The target is a prevent-host-death family protein from Actinomycetes, or possibly one domain of it: MVTEVQWSELQRDPKAVAKLADQGDVRVRRRDGAPLLLIREDRAQETSEGSVTAARALRNVLVHLPADIAAQALLDEFPWVDVLPPDAQARFVKDFARAFQASAELGQWSVLAQTIVEWRSTAAIFADPVLAEQLSDPLDDDFGPVTEPPSVRPLRKIRRGSTVSETASPRG

The starting design is a 66-residue minibinder: MLSNEEKNEKYAKEVFKRIVKKAGKKSYEELFEIYLELMKKVNEMIREGKSEEEIEKFIKEYLKKL

Predicted complex (target, then binder):
Amino acid sequence: MVTEVQWSELQRDPKAVAKLADQGDVRVRRRDGAPLLLIREDRAQETSEGSVTAARALRNVLVHLPADIAAQALLDEFPWVDVLPPDAQARFVKDFARAFQASAELGQWSVLAQTIVEWRSTAAIFADPVLAEQLSDPLDDDFGPVTEPPSVRPLRKIRRGSTVSETASPRG
Amino acid sequence: MLSNEEKNEKYAKEVFKRIVKKAGKKSYEELFEIYLELMKKVNEMIREGKSEEEIEKFIKEYLKKL
Repeated sequence: MVTEVQWSELQRDPKAVAKLADQGDVRVRRRDGAPLLLIREDRAQETSEGSVTAARALRNVLVHLPADIAAQALLDEFPWVDVLPPDAQARFVKDFARAFQASAELGQWSVLAQTIVEWRSTAAIFADPVLAEQLSDPLDDDFGPVTEPPSVRPLRKIRRGSTVSETASPRG
Repeated sequence: MLSNEEKNEKYAKEVFKRIVKKAGKKSYEELFEIYLELMKKVNEMIREGKSEEEIEKFIKEYLKKL
């Protein structure tokens, strides 16, 4: 259970706030800063250990999948990836795999979380119609990959970004 | 107050737009590499709690080198 207190309550009665923290995490609101969390160390350690165990189990599952199936599962988890051009999608998969492995090995999931946030923010660029207009290349003034991809059009693709459309020749 | 995620998205859009205007004749891949490098540093600043003023100053100086 997450309880909120103000910074002044913590200053005035730290014993009462500590008792709240024994019952569940305490969110401490500050007037001039981001909220903080007051969390018992043993519970934080248990959460960390659980996260590492789950990450290792998931990594072991992914290792036993064919690479294309693992990549597809990853993209399905993050639907916003579909707005990225194919080259950027390939880079996201690489960055995610590296960050996932690093996070699992170190038990520090902020590494993966940062990677996801950065790529989600990047996807927002391509989803923004004003910014998408500014991305129009003089050679390629529309989103119009509909006229460019020689294969079927499973998704919106930005040609020119990369030349990744060989290996599996995914058709969607 | 914006969360770190909301700040990251705001800066991502602003940074990319400014990169395109400043160096838009480069290839898409070159522009994207510049964007990714700059945003990595901006994200670090957001996590460190730097002010919007500090982040904007850094972005301005970075873009001058393009």

Two binder helices lie against a largely helical site on the target, where greasy side chains such as V117, W119, I125, F126 and L135 mix with polar R91, Q114, E118, S121 and T122. Throughout, residues numbered up to 66 are the binder's, and higher numbers are the target's. All structures and outcomes come from computation, with nothing measured experimentally. Each step is compared with the best design so far, called the reference.

We begin with E5Q, K13L, Y28W and R47T, and computed binding goes down. The replacements remove K13's salt bridge to D128 and the arginine that hydrogen-bonds to Q114, and enlarge the ring resting against P85 and F126. The variant cannot be placed reliably on the target, and no single change can be blamed. The starting design remains the reference.

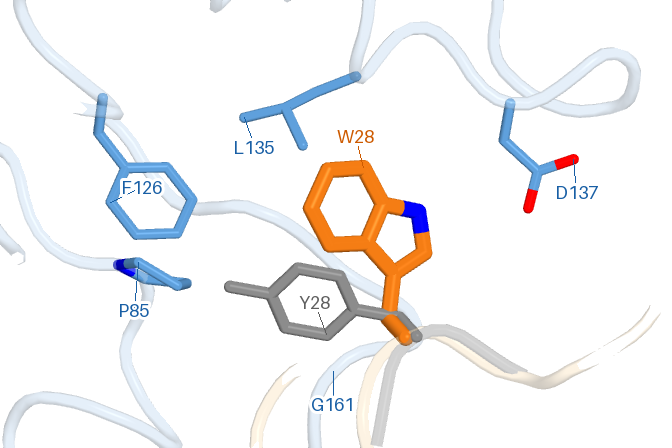
Y28W laid onto the earlier pose near P85 and F126, with the old side chain gray, the new one orange and target residues blue. Dashes in these pictures mark polar contacts in a single prediction; the description keeps to bonds found in a majority of the models.

R47Y alone makes predicted binding much stronger. On the binder's second helix, tyrosine gives up arginine's hydrogen bond to Q114 but still lies against that residue, while N43 loses its contact with it. A rigid ring may cover this spot at less cost than a flexible charged chain, though the contacts hardly explain so large a gain. Y47 is carried forward.

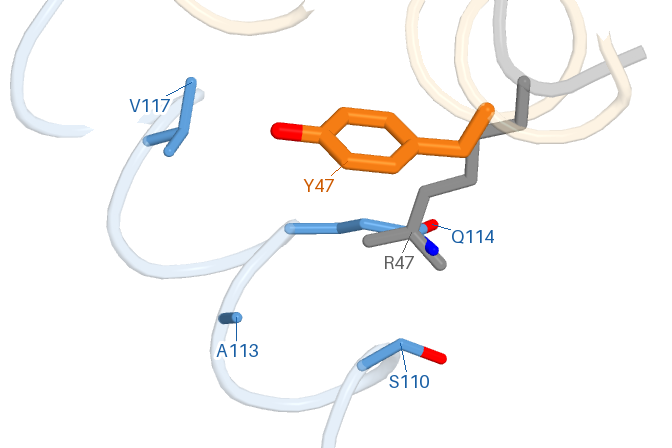
R47Y beside target S110, A113, Q114 and V117.

Next come L31K and K40R, and the predicted effect is positive. L31 had no stable partner, whereas lysine lies along L135 and hydrogen-bonds to the backbone of Q134, L135 and S136. The target's helix ends there, and its free carbonyls should suit an ammonium group. R40 turns a glancing contact with E118 into salt bridges with E118 and D95. The binder also shifts, bringing Y28 to D87 and D137. Both replacements enter the reference and share the credit.

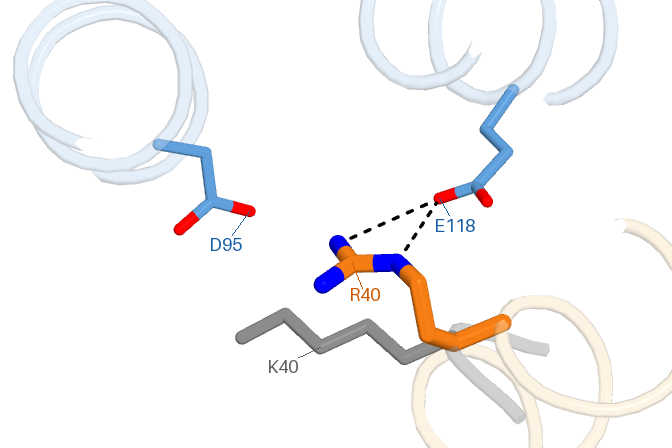
K40R with target D95 and E118.

Combining N8H, Y28F, Y35W and M39N is predicted to improve binding. On the first helix, H8 keeps asparagine's hydrogen bond to S121 and adds one to the V117 backbone. W35 preserves tyrosine's contacts with T122 and I125 and extends to S121, which also gains a hydrogen bond from N39, where methionine only grazed E118. F28 lets go of D87 but stays against F126 and L135. Surrounding S121 with polar partners plausibly helps, although nothing is isolated here, and R40 loses its bridge to D95. This becomes the reference.

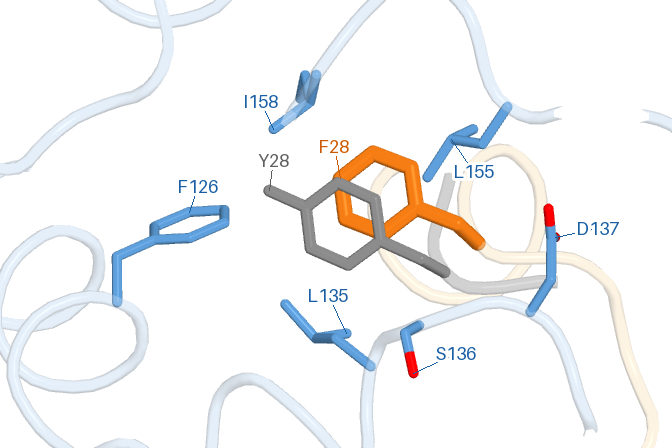
Y28F near target F126, L135, S136 and D137, with the old binder laid onto the new pose.

With K25R and R40E, computed binding is about the same, so neither is kept. Loop position 25 merely brushes P138 either way. Glutamate at 40 rests against E118 as arginine does, suggesting that charge there matters little in this setting.

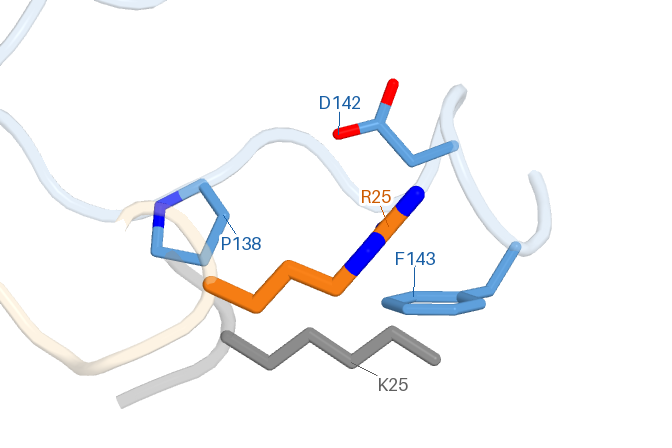
K25R near target P138, D142 and F143.

R40W is expected to reduce affinity. The indole reaches beyond E118 to Q114 and T115, but H8 loses its bond to the V117 backbone and its close fit against E118 and S121. Bulk at 40 seems to buy local contact at the first helix's expense.

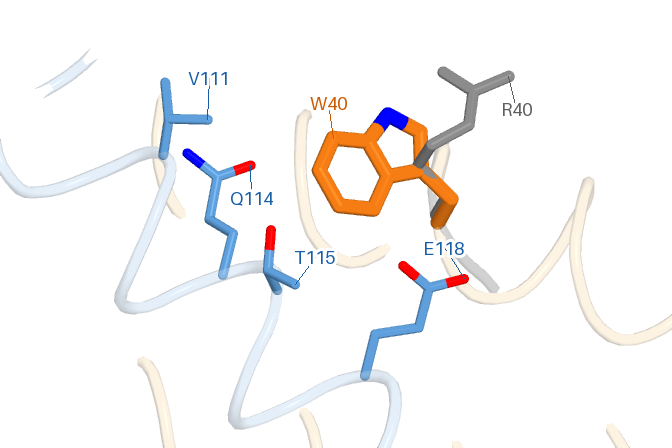
R40W among target V111, Q114, T115 and E118.

Pairing E33I with W35K sends computed binding sharply down. The pair removes the salt bridge to R91 and the ring covering S121, T122 and I125. No dependable bound arrangement emerges, and either loss could be responsible.

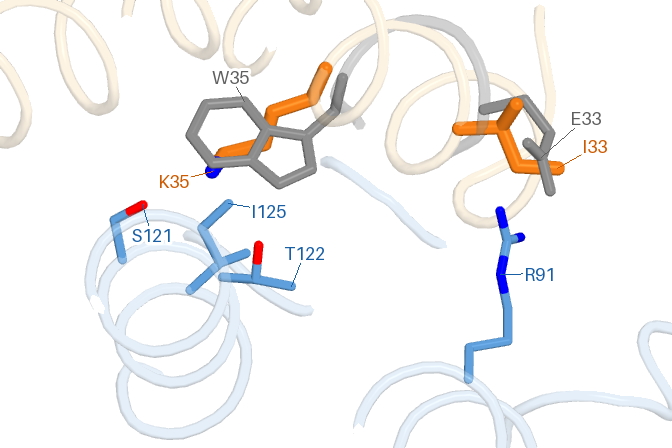
W35K and E33I laid onto the earlier pose, with target R91, S121, T122 and I125.

For S27Y, the predicted effect is strongly negative. This loop serine only skims D137 and P138, and tyrosine finds no lasting partner. The binder shifts, gaining contacts at A124 and D128 while loosening H8 from V117 and S121, and F28 from S136. A small residue may be needed here to seat the start of the second helix.

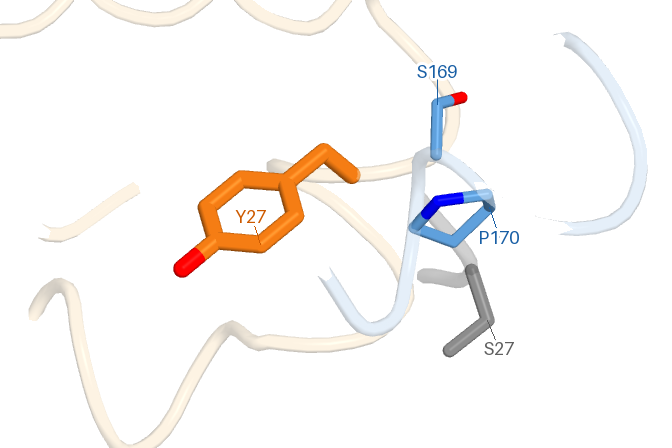
S27Y near target S169 and P170, with the old binder laid onto the new pose.

Together, E5H, F28A, F32W and L36F weaken predicted binding. H5 loses the salt bridge to R120, and A28 no longer reaches F126 or L135. W32 covers those two but leaves A88, W119 and T122, a patch that F36 only partly takes over. Redistributing the rings apparently fails to repay the losses.

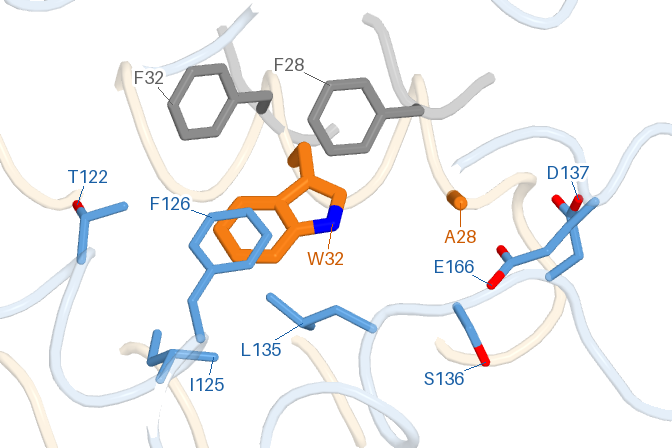
F32W and F28A near target T122, I125, F126 and L135.

The single replacement N39L is predicted to impair binding severely. Leucine is close to asparagine in size but cannot hydrogen-bond to S121, and it makes only faint contact. H8 also loses its bond to the V117 backbone and its fit against S121. R40 gains a salt bridge to E118, evidently too little to compensate. This argues that polarity at 39 supports the whole cluster.

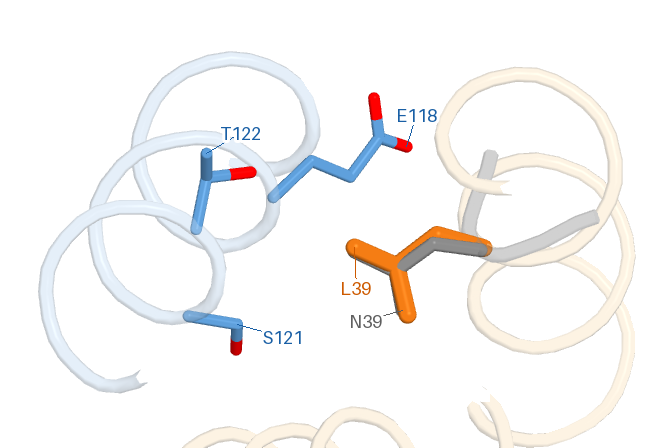
N39L facing target E118, S121 and T122.

E5R, E9D, K25R and K26E leave predicted binding essentially unchanged, and the reference stands. Both salt bridges from the first helix to R120 disappear, and R5 puts a like charge nearby, though it still touches V117. The loop residues stay marginal, while Y47 picks up S110. Those bridges therefore look dispensable, as exposed ion pairs often are.

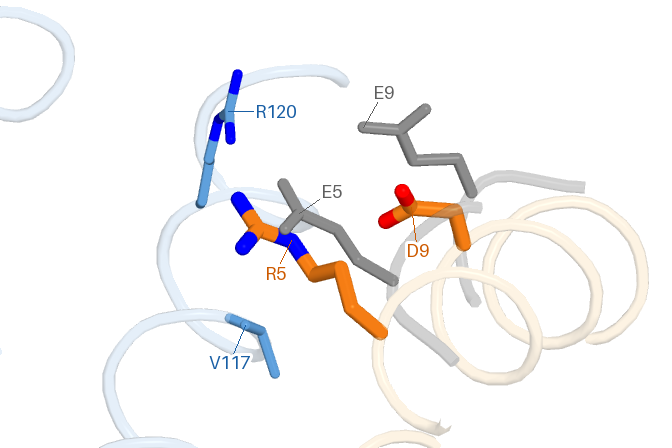
E5R and E9D beside target V117 and R120.

On its own, K25S has a neutral predicted effect and is not kept. Serine, like lysine, sits at the fringe of P138, so there seems little to gain or lose.

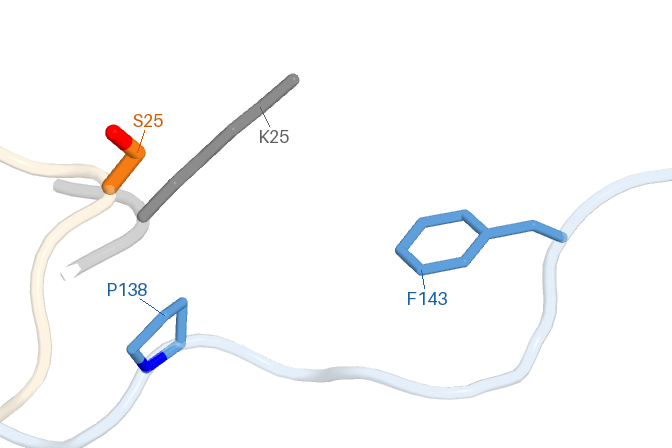
K25S near target P138 and F143.

With K31A and Y47R, expected affinity falls steeply. Alanine cannot hydrogen-bond to the backbone from Q134 to S136 as lysine does, and arginine undoes the earlier gain beside Q114. The model finds no convincing placement, and lysine's share of the loss cannot be separated out.

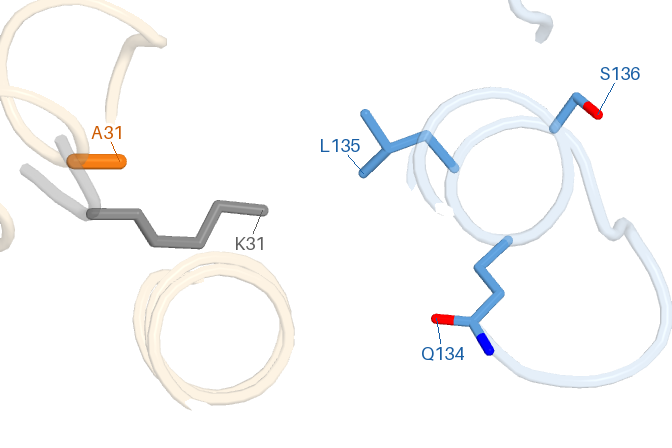
K31A with target Q134, L135 and S136.

The step combining K25D, F28W, R40A and Y47R makes predicted binding much weaker. W28 retains F126 and L135 but loses S136 and the backbone hydrogen bond to D137, while A40 scarcely reaches E118. The binder moves, and H8 loses its hydrogen bonds. R47 still touches Q114, but the earlier single replacement at 47 makes it a likely contributor.

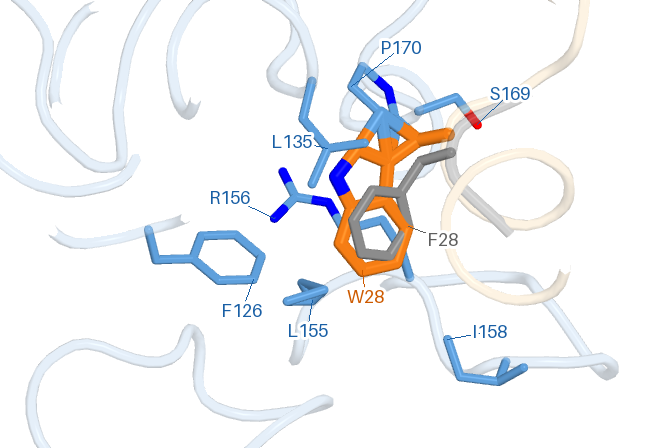
F28W among target F126, L135, L155 and I158.

W35K by itself drives computed binding far down. Lysine finds polar partners in E118 and S121, but abandons the T122 and I125 surface that tryptophan covers. The binder shifts, and E5 and H8 lose contacts with V117. A new salt bridge appears to be no substitute for a broad ring here.

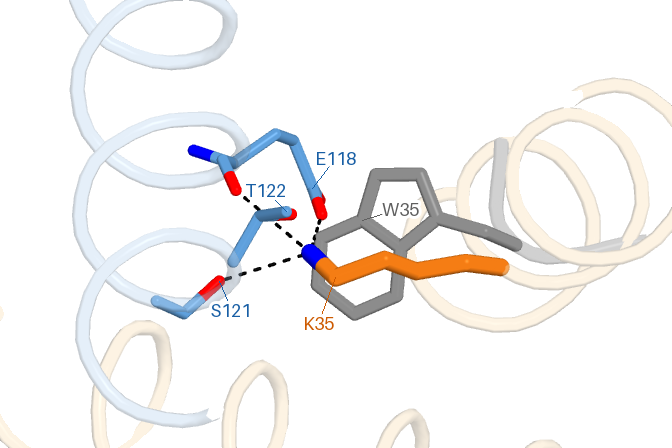
W35K with target E118, S121 and T122, the old binder laid onto the new pose.

H8I, K25F, F28Y and L36W are expected to reduce affinity greatly. I8 keeps only a nonpolar contact with V117, F25 stays peripheral, and Y28 loses S136. W36 adds T122 to leucine's contact with W119, but W35 and N39 lose their hydrogen bonds to T122 and S121. Disruption of this polar cluster is the likeliest explanation.

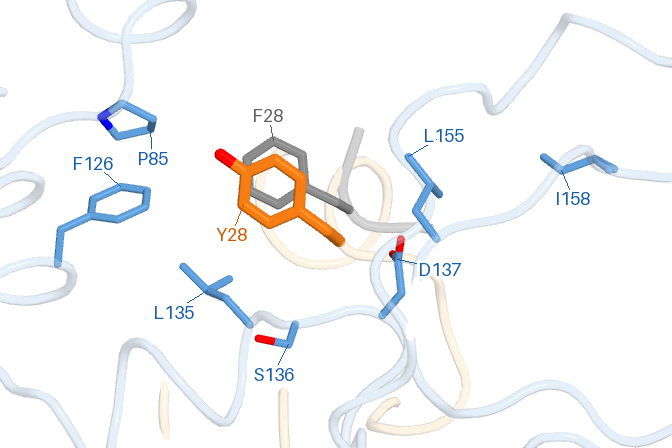
F28Y near target F126, L135, S136 and D137.

L36D has a strongly negative predicted effect. Leucine rests against W119, and with aspartate the binder has no well-defined position on the target. Burying a carboxylate against that indole is probably too costly.

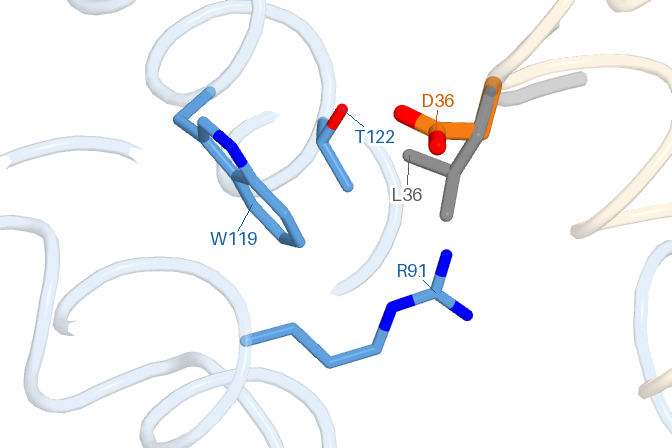
L36D laid onto the earlier pose, with target R91, W119 and T122.

The best design overall carries N8H, Y28F, L31K, Y35W, M39N, K40R and R47Y, and is predicted to bind far more strongly than the start: MLSNEEKHEKYAKEVFKRIVKKAGKKSFEEKFEIWLELNRKVNEMIYEGKSEEEIEKFIKEYLKKL

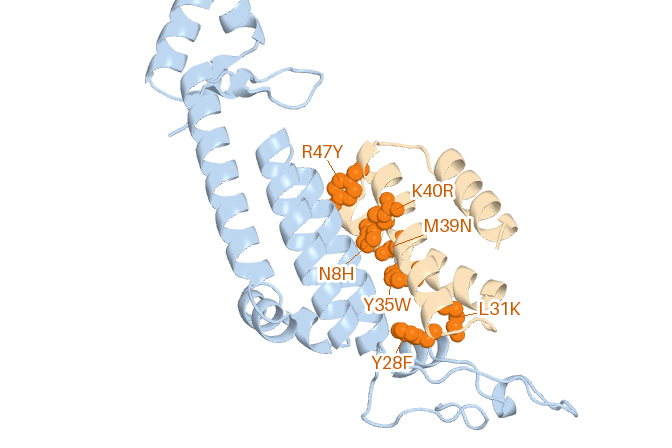
The final complex, with the target pale blue, the binder pale orange and side chains that differ from the start as orange spheres.

For this target, the predictions favor a hydrogen-bonded center with nonpolar support around it. Binder H8 and N39 supply polar partners for target S121, and a broad ring at 35 covers T122 and I125. Leucine at 36 and phenylalanines at 28 and 32 meet the surface formed by W119, F126 and L135. Toward the ends of the interface, tyrosine at 47 lies against Q114, and lysine at 31 engages the backbone from Q134 to S136. The evidence is cleanest for 35, 36, 39 and 47, since 8, 28, 31 and 32 change only in combination.

The predictions disfavor charge at 35 or 36, leucine at 39, arginine at 47, and bulky rings at 27 or 40. Position 25 and the charges at 5, 9, 26 and 40 appear tolerant. Extra contacts are not expected to pay when they come with a loosening of the cluster around S121.